# Shaping a minibinder against a bacterial DinB-like domain-containing protein

Target sequence: MSSVETLIAAFADEDRRLRDLARIFPVRFREVPPEHGQISLKQTLGHLAFWDRFTVEFFDARCHRRAVDAMTLGEFEHRNRAELERIYDMPYEQAHEIYKTATNVLLTFLREHWDDLDAEARANFNIPLKHRRHHRRLLAKALEVFAPGLAAGEEAREKAG

Starting binder, 73 residues: METEKEKRIDKEIKLFEKFASSDDDDDDDLDEELDKLDVSIKDLLFYGALFEGQSEGGGPKSFKDVKDYLLKN

Predicted starting complex, target first:
Amino acid sequence: MSSVETLIAAFADEDRRLRDLARIFPVRFREVPPEHGQISLKQTLGHLAFWDRFTVEFFDARCHRRAVDAMTLGEFEHRNRAELERIYDMPYEQAHEIYKTATNVLLTFLREHWDDLDAEARANFNIPLKHRRHHRRLLAKALEVFAPGLAAGEEAREKAG
Amino acid sequence: METEKEKRIDKEIKLFEKFASSDDDDDDDLDEELDKLDVSIKDLLFYGALFEGQSEGGGPKSFKDVKDYLLKN
């Protein structure tokens, strides 16, 4: 399996795990952050979609050897917060569809443009993967908070897996 | 003289650096500590990490830039 196929498989696996968690997540808690400083399932879906779009834009600029027009940390924080607030006002099903679309756009980008990236950029794709994996782990913990026992079933499947 | 805020931020950055450099660690203690950080702080660190190894491009270049930002705000 090529290195890009390995990376695509890792993203697809995280997507599958996250969608499995979303499917069993209690409807009444879809929009509730599990604790202060964390975000809800709905916010997570929109947040990952934002990061997928940002990731594509960042690496597409690298493919065309354009200077990346990077935000300052203040600009990034503002935009990140604004996206979370936009998702907060959005119906859950819309956030879910935005997430699914963004995931497909990212995977398509990898399949079509991987060979156009330099080695440094290719290695750096680990950061978006770690970010997605981290949010998936946080969702699993949130499920245990809201619905003890359902998360235990998911954990047993992961260990068997 | 370091403040309590600076000590906390230094700890958070060191924790994230260990996480970001890990290939496939199943360090449950590391994951548990990282999970306690606010999502907003982690997003800044993930964004900073995107640029950490880059030889070209704009934006923040190091976790030092993230530290300086967090101390200011």
């Amino acid at each position: 399996m090529s290195s890009v196929e390995t990376l695509i498989a890792a993203f697809a696996d995280e997507d599958r795990r996250l969608r499995d968690l979303a499917r069993i997540f209690p409807v009444r808690f879809r929009e509730v952050p599990p604790e202060h400083g964390q975000i809800s399932l709905k916010q997570t879906l929109g947040h990952l979609a934002f990061w997928d779009r940002f990731t594509v834009e960042f690496f597409d600029a690298r493919c065309h050897r354009r200077a990346v027009d990077a935000m300052t940390l203040g600009e990034f924080e503002h935009r990140n917060r604004a996206e979370l607030e936009r998702i907060y006002d959005m119906p859950y099903e819309q956030a879910h569809e935005i997430y699914k679309t963004a995931t497909n756009v990212l995977l398509t980008f990898l399949r079509e443009h991987w060979d156009d990236l330099d080695a440094e950029a290719r290695a750096n794709f680990n950061i978006p993967l770690k970010h997605r994996r981290h949010h998936r782990r946080l969702l699993a913990k949130a499920l245990e908070v809201f619905a003890p026992g359902l998360a235990a079933g998911e954990e047993a499947r992961e260990k068997a897996g | 003289m370091e403040t309590e805020k600076e000590k906390r931020i230094d700890k958070e950055i060191k924790l994230f650096e260990k996480f970001a450099s890990s290939d496939d660690d199943d360090d449950d203690d590391l994951d548990e500590e990282l999970d306690k950080l606010d999502v907003s702080i982690k997003d800044l660190l993930f964004y900073g990490a995107l640029f950490e190894g880059q030889s070209e491009g704009g934006g923040p270049k190091s976790f030092k830039d993230v530290k300086d930002y967090l101390l200011k705000n």

The site combined a hydrophobic patch (target Trp51, Phe54, Phe58, Phe59 and Ile127), a histidine cluster (target His47, His131 and His134) and a basic edge (target Lys130, Arg137 and Lys141). The binder's third helix lay across the patch and the histidines.

All structures and binding outcomes here were computed, not measured. Each trial altered the running best, initially the starting binder, and mutations were carried forward only where stated. Residues belong to the binder unless marked as the target's.

## The third helix and its flanks

Trial 1 combined Asp38Tyr with Tyr69Glu and was predicted to be strongly deleterious. Asp38, in a loop, had rested against target Gly37, while Tyr69 in helix 4 had covered target Leu73 and Gly74 and hydrogen-bonded to target Glu77. No reliable pose emerged, but a carboxylate at position 69 plausibly sacrificed packing and repelled that glutamate.

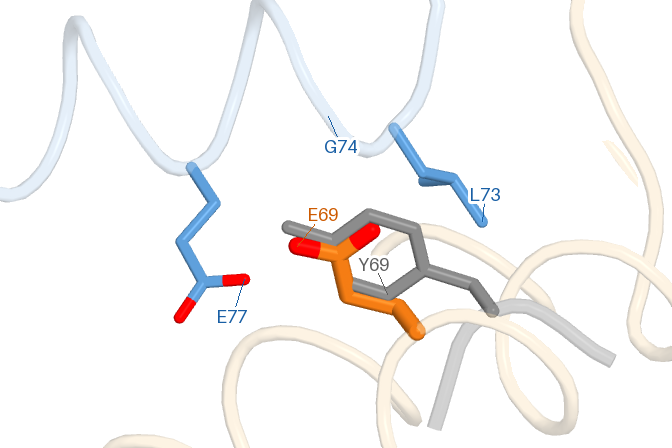
Tyr69Glu beside target Leu73, Gly74 and Glu77, with the old side chain gray, the new one orange and target residues blue. The close-ups each come from a single predicted structure, whose polar contacts are dashed; the text goes by what most predictions agree on, which may be fewer bonds.

In trial 2, Leu50Tyr and Gln54Asn were predicted to be neutral. In helix 3, Tyr50 kept leucine's contacts with target Ile127 and Pro128, but exchanged target Phe54 and Phe59 for target Trp51 and a hydrogen bond to target Thr55. The shorter loop amide, Asn54, still bonded to target Arg62. Gains and losses apparently balanced.

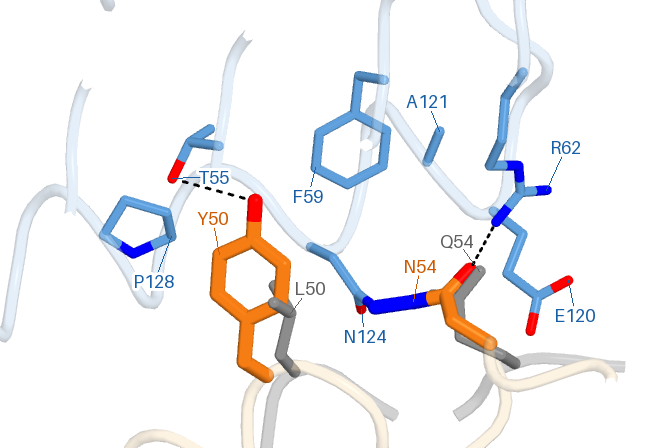
Leu50Tyr and Gln54Asn among target Thr55, Phe59, Arg62 and Glu120.

Trial 3 introduced Asp35Phe, Tyr47Asn and Gly53Lys, which were expected to reduce affinity sharply. Asp35 in helix 2 had formed a salt bridge with target Lys141, and loop residue Gly53 had grazed target Glu120. Tyr47 in helix 3 had contacted target Phe54, Leu73 and Phe76 and bonded to the backbone of target Met71. The variant could not be placed confidently; losing the ring, the salt bridge or both may explain why.

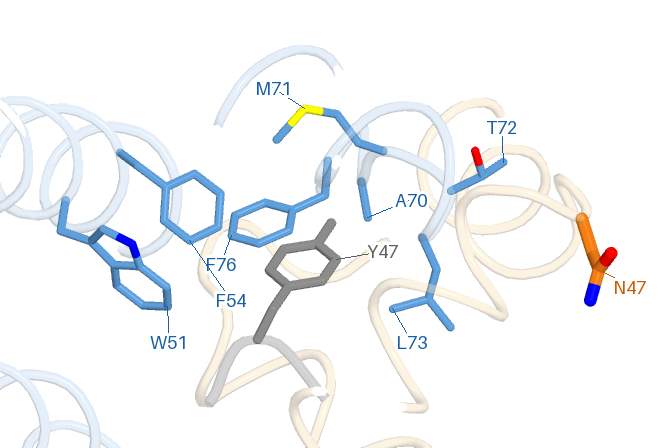
Tyr47Asn, laid onto the earlier pose, near target Phe54, Met71, Leu73 and Phe76.

Trial 4, Ala20Ile with Gly58Pro, was predicted to be beneficial and became the running best. Both original residues had scarcely reached the target. Now Ile20 in helix 1 met target Ile127, and Pro58 in a loop lay against target Asp69 and Ala70. Added nonpolar surface, and perhaps a stiffer loop, seemed to outweigh the loss of Phe19's backbone hydrogen bond to target Lys130.

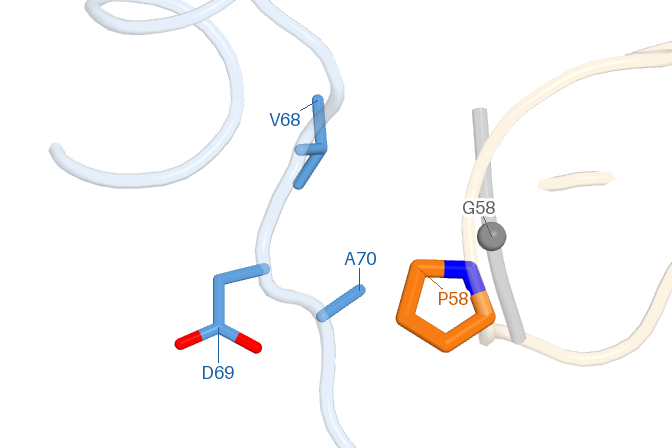
Gly58Pro beside target Val68, Asp69 and Ala70.

## Around the histidine cluster

Asp43Leu and Phe46Trp, both in helix 3, made up trial 5 and were predicted to be severely damaging. Asp43 had hydrogen-bonded to target His47 and His131, while Phe46 had nestled among target Trp51, Lys130, His131 and His134. The binder adopted a different pose, with Leu43 against target Phe58 and Ile127. Leucine's side chain cannot hydrogen-bond, and tryptophan may have been too bulky.

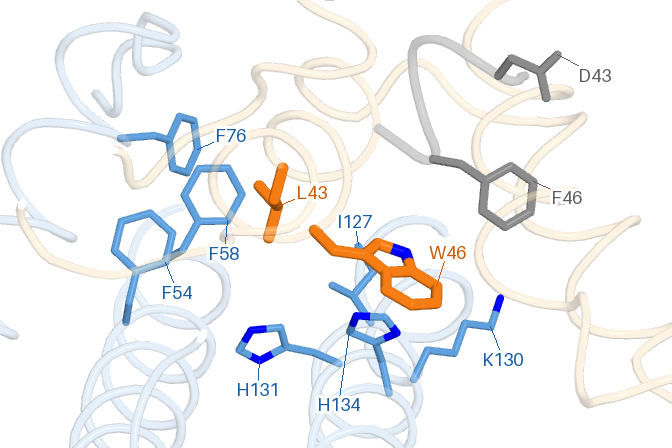
Asp43Leu and Phe46Trp near target Phe58, Ile127, Lys130 and His131, with the old binder laid onto the new pose.

Trial 6 paired Ile20Tyr with Glu32Arg and was predicted to diminish binding greatly. Tyr20 still touched target Ile127, position 32 in helix 2 had no lasting contact either way, and Leu44 gained packing. The contacts did not explain this result.

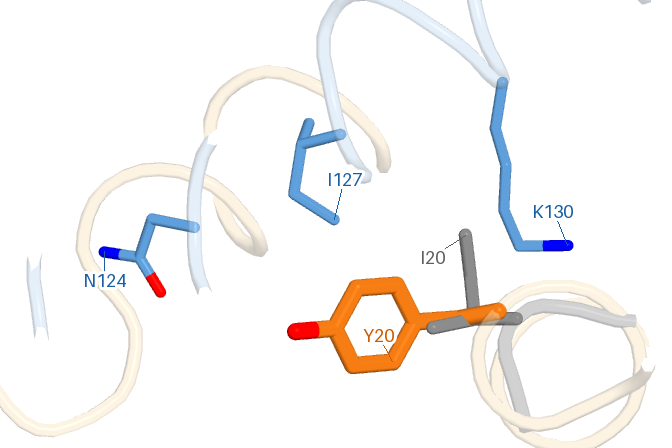
Ile20Tyr near target Asn124, Ile127 and Lys130.

In trial 7, Glu17Lys, Val39Met and Phe51Met were expected to enhance affinity, and all were kept. Position 17 in helix 1 stayed off the interface. At the start of helix 3, Met39 reached target Ile39 and His135, where valine had touched target Gln38. At its other end, Met51 retained target Phe58 but lost target Ala70. Ile20 and Leu44 also gained packing. Flexible methionines may have helped the helix settle, though no mutation could be credited alone.

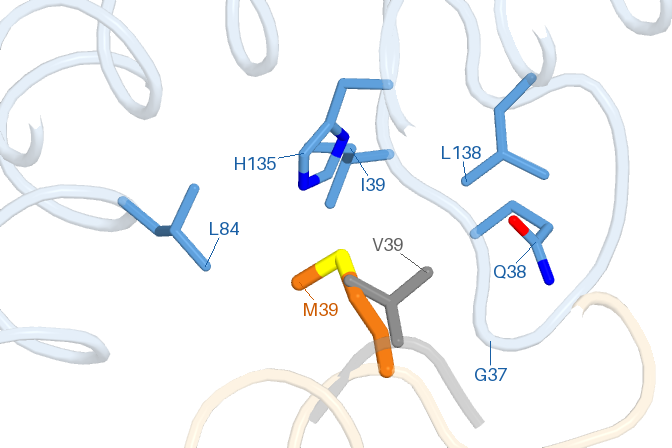
Val39Met among target Gln38, Ile39 and His135.

Trial 8 brought Lys42Asn and Ala49Tyr into helix 3 and was predicted to be highly deleterious. Lys42 had hydrogen-bonded to target His134, and Ala49 had sat against target Ile127. In a new pose, Asn42 bonded to target His47 and His131, and Tyr49 lay among target Trp51, Phe54 and Phe58. Tyrosine possibly could not fit alanine's space, so its new contacts may have reflected displacement.

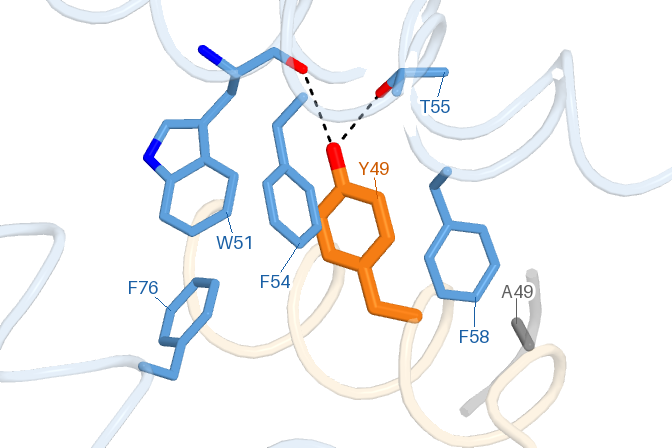
Ala49Tyr near target Trp51, Phe54, Thr55 and Phe58, with the old binder laid onto the new pose.

## The aromatic patch and nearby loops

The loop mutations of trial 9, Asp25Leu and Pro58Phe, were expected to reduce affinity. Position 25 had no persistent partner before or after. Phe58 touched target Ala70, whereas proline had by then rested on target Thr72, and Leu44 lost target Glu77. Proline's rigidity may have mattered more than a larger ring.

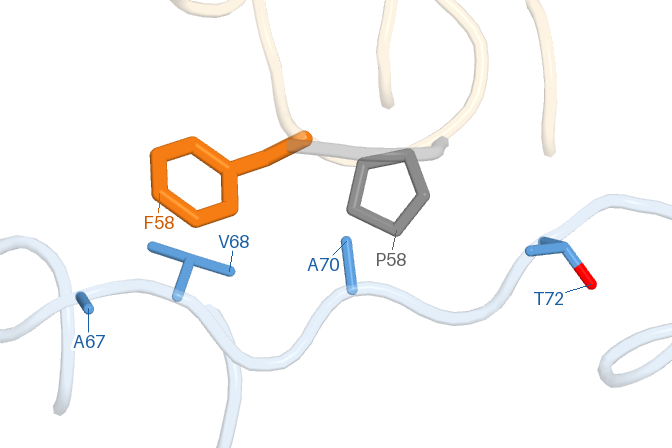
Pro58Phe beside target Ala70 and Thr72.

Trial 10, Phe46Arg with Asp65Thr, was predicted to be very damaging. Arg46 held none of phenylalanine's contacts, and position 65 in helix 4 lost a glancing touch on target Leu73. The pose shifted, breaking Asp43's bonds to target His47 and His131. A positive charge probably suited the pocket beside target Trp51 and Lys130 poorly.

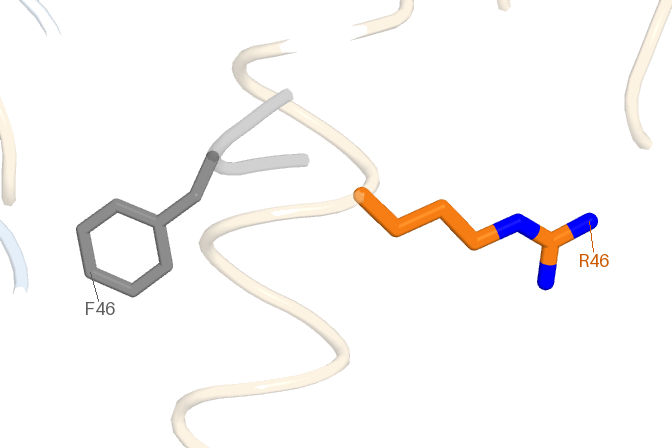
Phe46Arg, with the old binder laid onto the new pose and no target residue close enough to draw.

In trial 11, Gln54Trp and Val66Asp were predicted to diminish binding substantially. Position 54 moved from target Phe58 to target Phe59. Asp66 in helix 4 remained against target Leu73, putting a charge on a hydrophobic surface, which likely carried a desolvation cost.

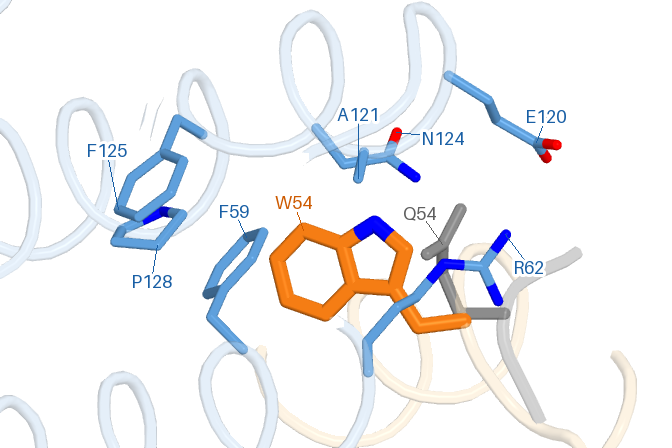
Gln54Trp among target Phe59, Arg62 and Asn124.

Trial 12 combined Gln54Tyr and Glu56Leu and was predicted to be strongly deleterious. Tyr54 extended glutamine's packing from target Phe58 to target Phe59 and Arg62, while loop position 56 remained unengaged. However, Tyr47 lost packing on target Met71, and Ala49 on target Ile127. With trial 11, this suggested that large rings fit poorly at position 54, although neither was tested alone.

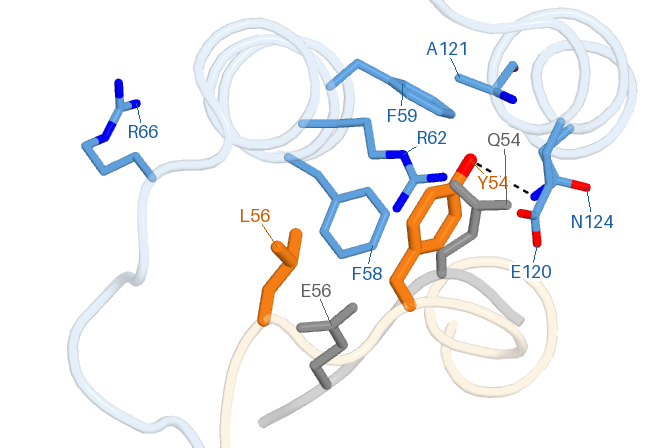
Gln54Tyr and Glu56Leu near target Phe58, Phe59 and Arg62.

Met39Val and Glu56Lys, in trial 13, were predicted to be tolerated, with little net change. Valine kept methionine's contacts with target Ile39 and His135, adding target Gln38 and a backbone hydrogen bond to target Gly37. Lys56 found no steady partner. Either hydrophobic residue therefore seemed adequate at position 39.

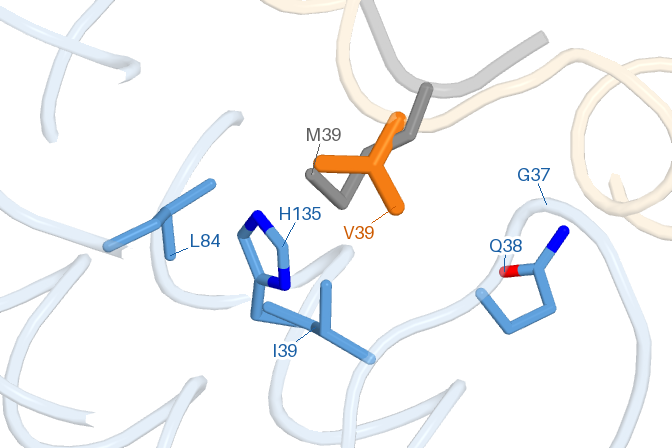
Met39Val beside target Gly37, Gln38, Ile39 and His135.

## The basic edge

Trial 14 introduced Asp35Glu and Ser40Glu, was predicted to boost binding, and became the running best. The longer Glu35 preserved the salt bridge to target Lys141 while packing against that lysine and target Leu138. In helix 3, where serine had lacked a partner, Glu40 formed a salt bridge with target Arg81 despite the like charge of nearby target Glu77. Asp31, Tyr47 and Glu52 gained contacts too. Glutamate's reach plausibly suited these basic residues.

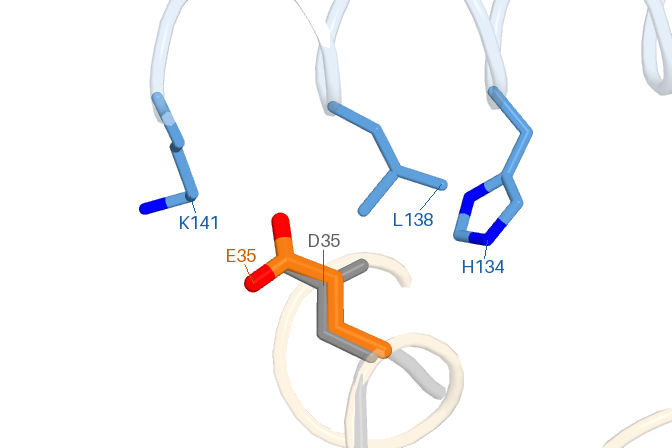
Asp35Glu near target His134, Leu138 and Lys141.

Trial 15, Thr3Ser with Phe19Tyr, was predicted to be neutral. Position 3 stayed off the interface. Tyr19 in helix 1 kept its ring against target Lys130 and added a hydrogen bond to that residue's backbone, perhaps merely replacing a bond to water.

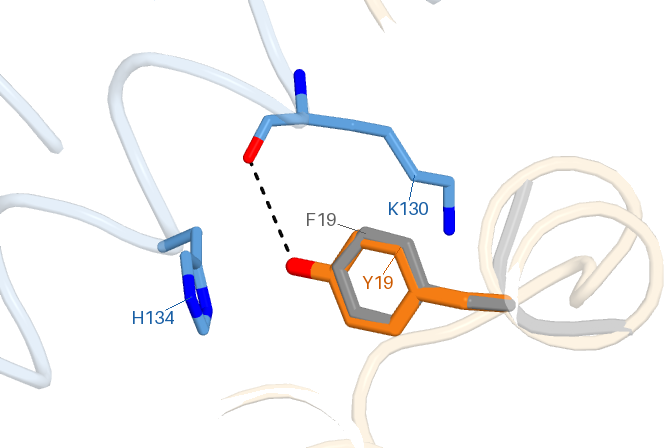
Phe19Tyr beside target Lys130 and His134.

## The two ends of the third helix

In trial 16, Met51Gln and Glu56Lys were expected to reduce affinity drastically. Met51 had lain against target Phe58, Phe59 and Ala70, and Glu56 had brushed target Arg62; the variant had no dependable pose. Since Glu56Lys had been tolerated in trial 13, the likelier cause was a polar amide facing the aromatic patch.

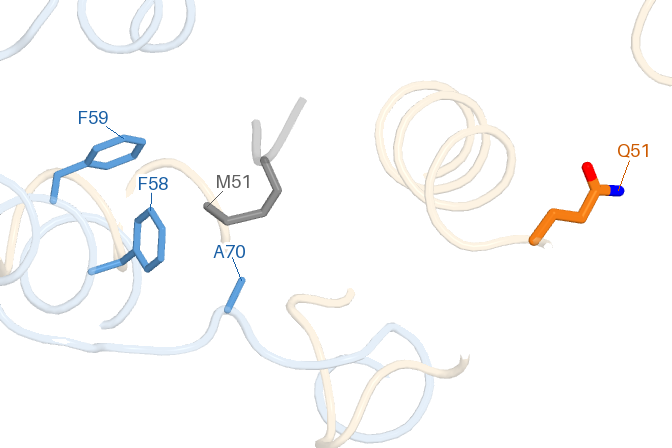
Met51Gln, laid onto the earlier pose, near target Phe58, Phe59 and Ala70.

Trial 17 paired Lys42Leu with Met51Phe and was predicted to be deleterious. Leu42 still touched target His134 but lacked lysine's hydrogen bond. Of methionine's partners, Phe51 kept only target Phe58, and Leu34, Tyr47 and Gln54 also lost packing. Either the missing bond or the more rigid side chain could have been responsible.

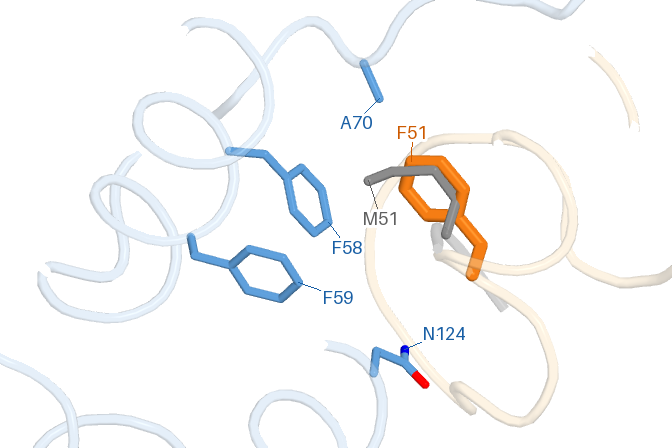
Met51Phe among target Phe58, Phe59 and Ala70.

Lys42Ala, Glu52Met and Asn73Gln, in trial 18, were predicted to diminish binding. Ala42 hardly reached target His134, and Asp31 also lost its bond to that histidine. Loop residue Met52 gave up a backbone hydrogen bond to target Asn124, while terminal Gln73 only skimmed target Glu77. New salt bridges to target Arg137 apparently did not compensate.

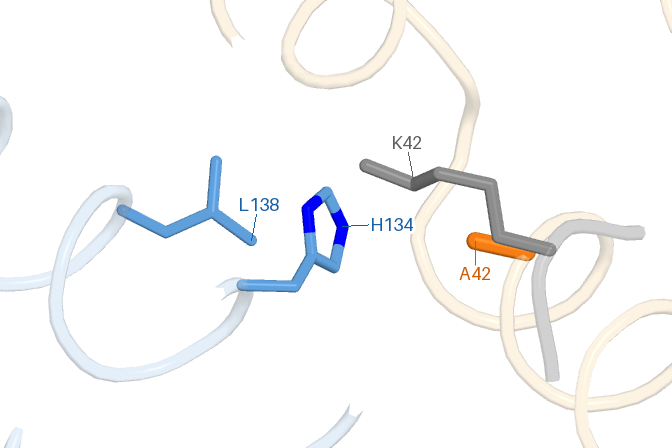
Lys42Ala near target His134 and Leu138.

## The whole interface

The overall best design came from trial 14 and was predicted to bind far better than the start. It carried Glu17Lys, Ala20Ile, Asp35Glu, Val39Met, Ser40Glu, Phe51Met and Gly58Pro.

Final sequence: METEKEKRIDKEIKLFKKFISSDDDDDDDLDEELEKLDMEIKDLLFYGALMEGQSEGPGPKSFKDVKDYLLKN

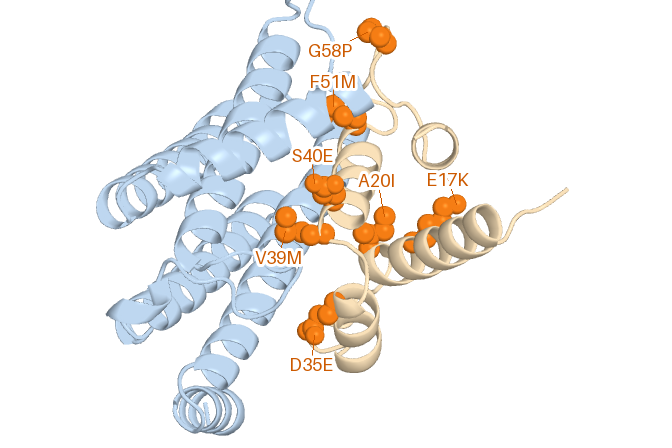
The final complex, with the target pale blue, the binder pale orange and side chains differing from the start as orange spheres.

Because mutations came in groups, preferences at single positions remained inferences. The predictions favored an interface carried by helix 3: Lys42 and Asp43 hydrogen-bonding to the target's histidines, aromatic Phe46 and Tyr47, a small residue at 49, leucine or tyrosine at 50, and flexible, nonpolar methionine at 51. Around this core, they favored isoleucine at 20, valine or methionine at 39, proline at 58, and glutamates at 35 and 40 facing target Lys141 and Arg81. They disfavored charges at 46, 66 and 69, polar amides at 47 and 51, large rings at 20, 49, 54 and 58, and replacing the hydrogen-bonding side chains at 42 and 43.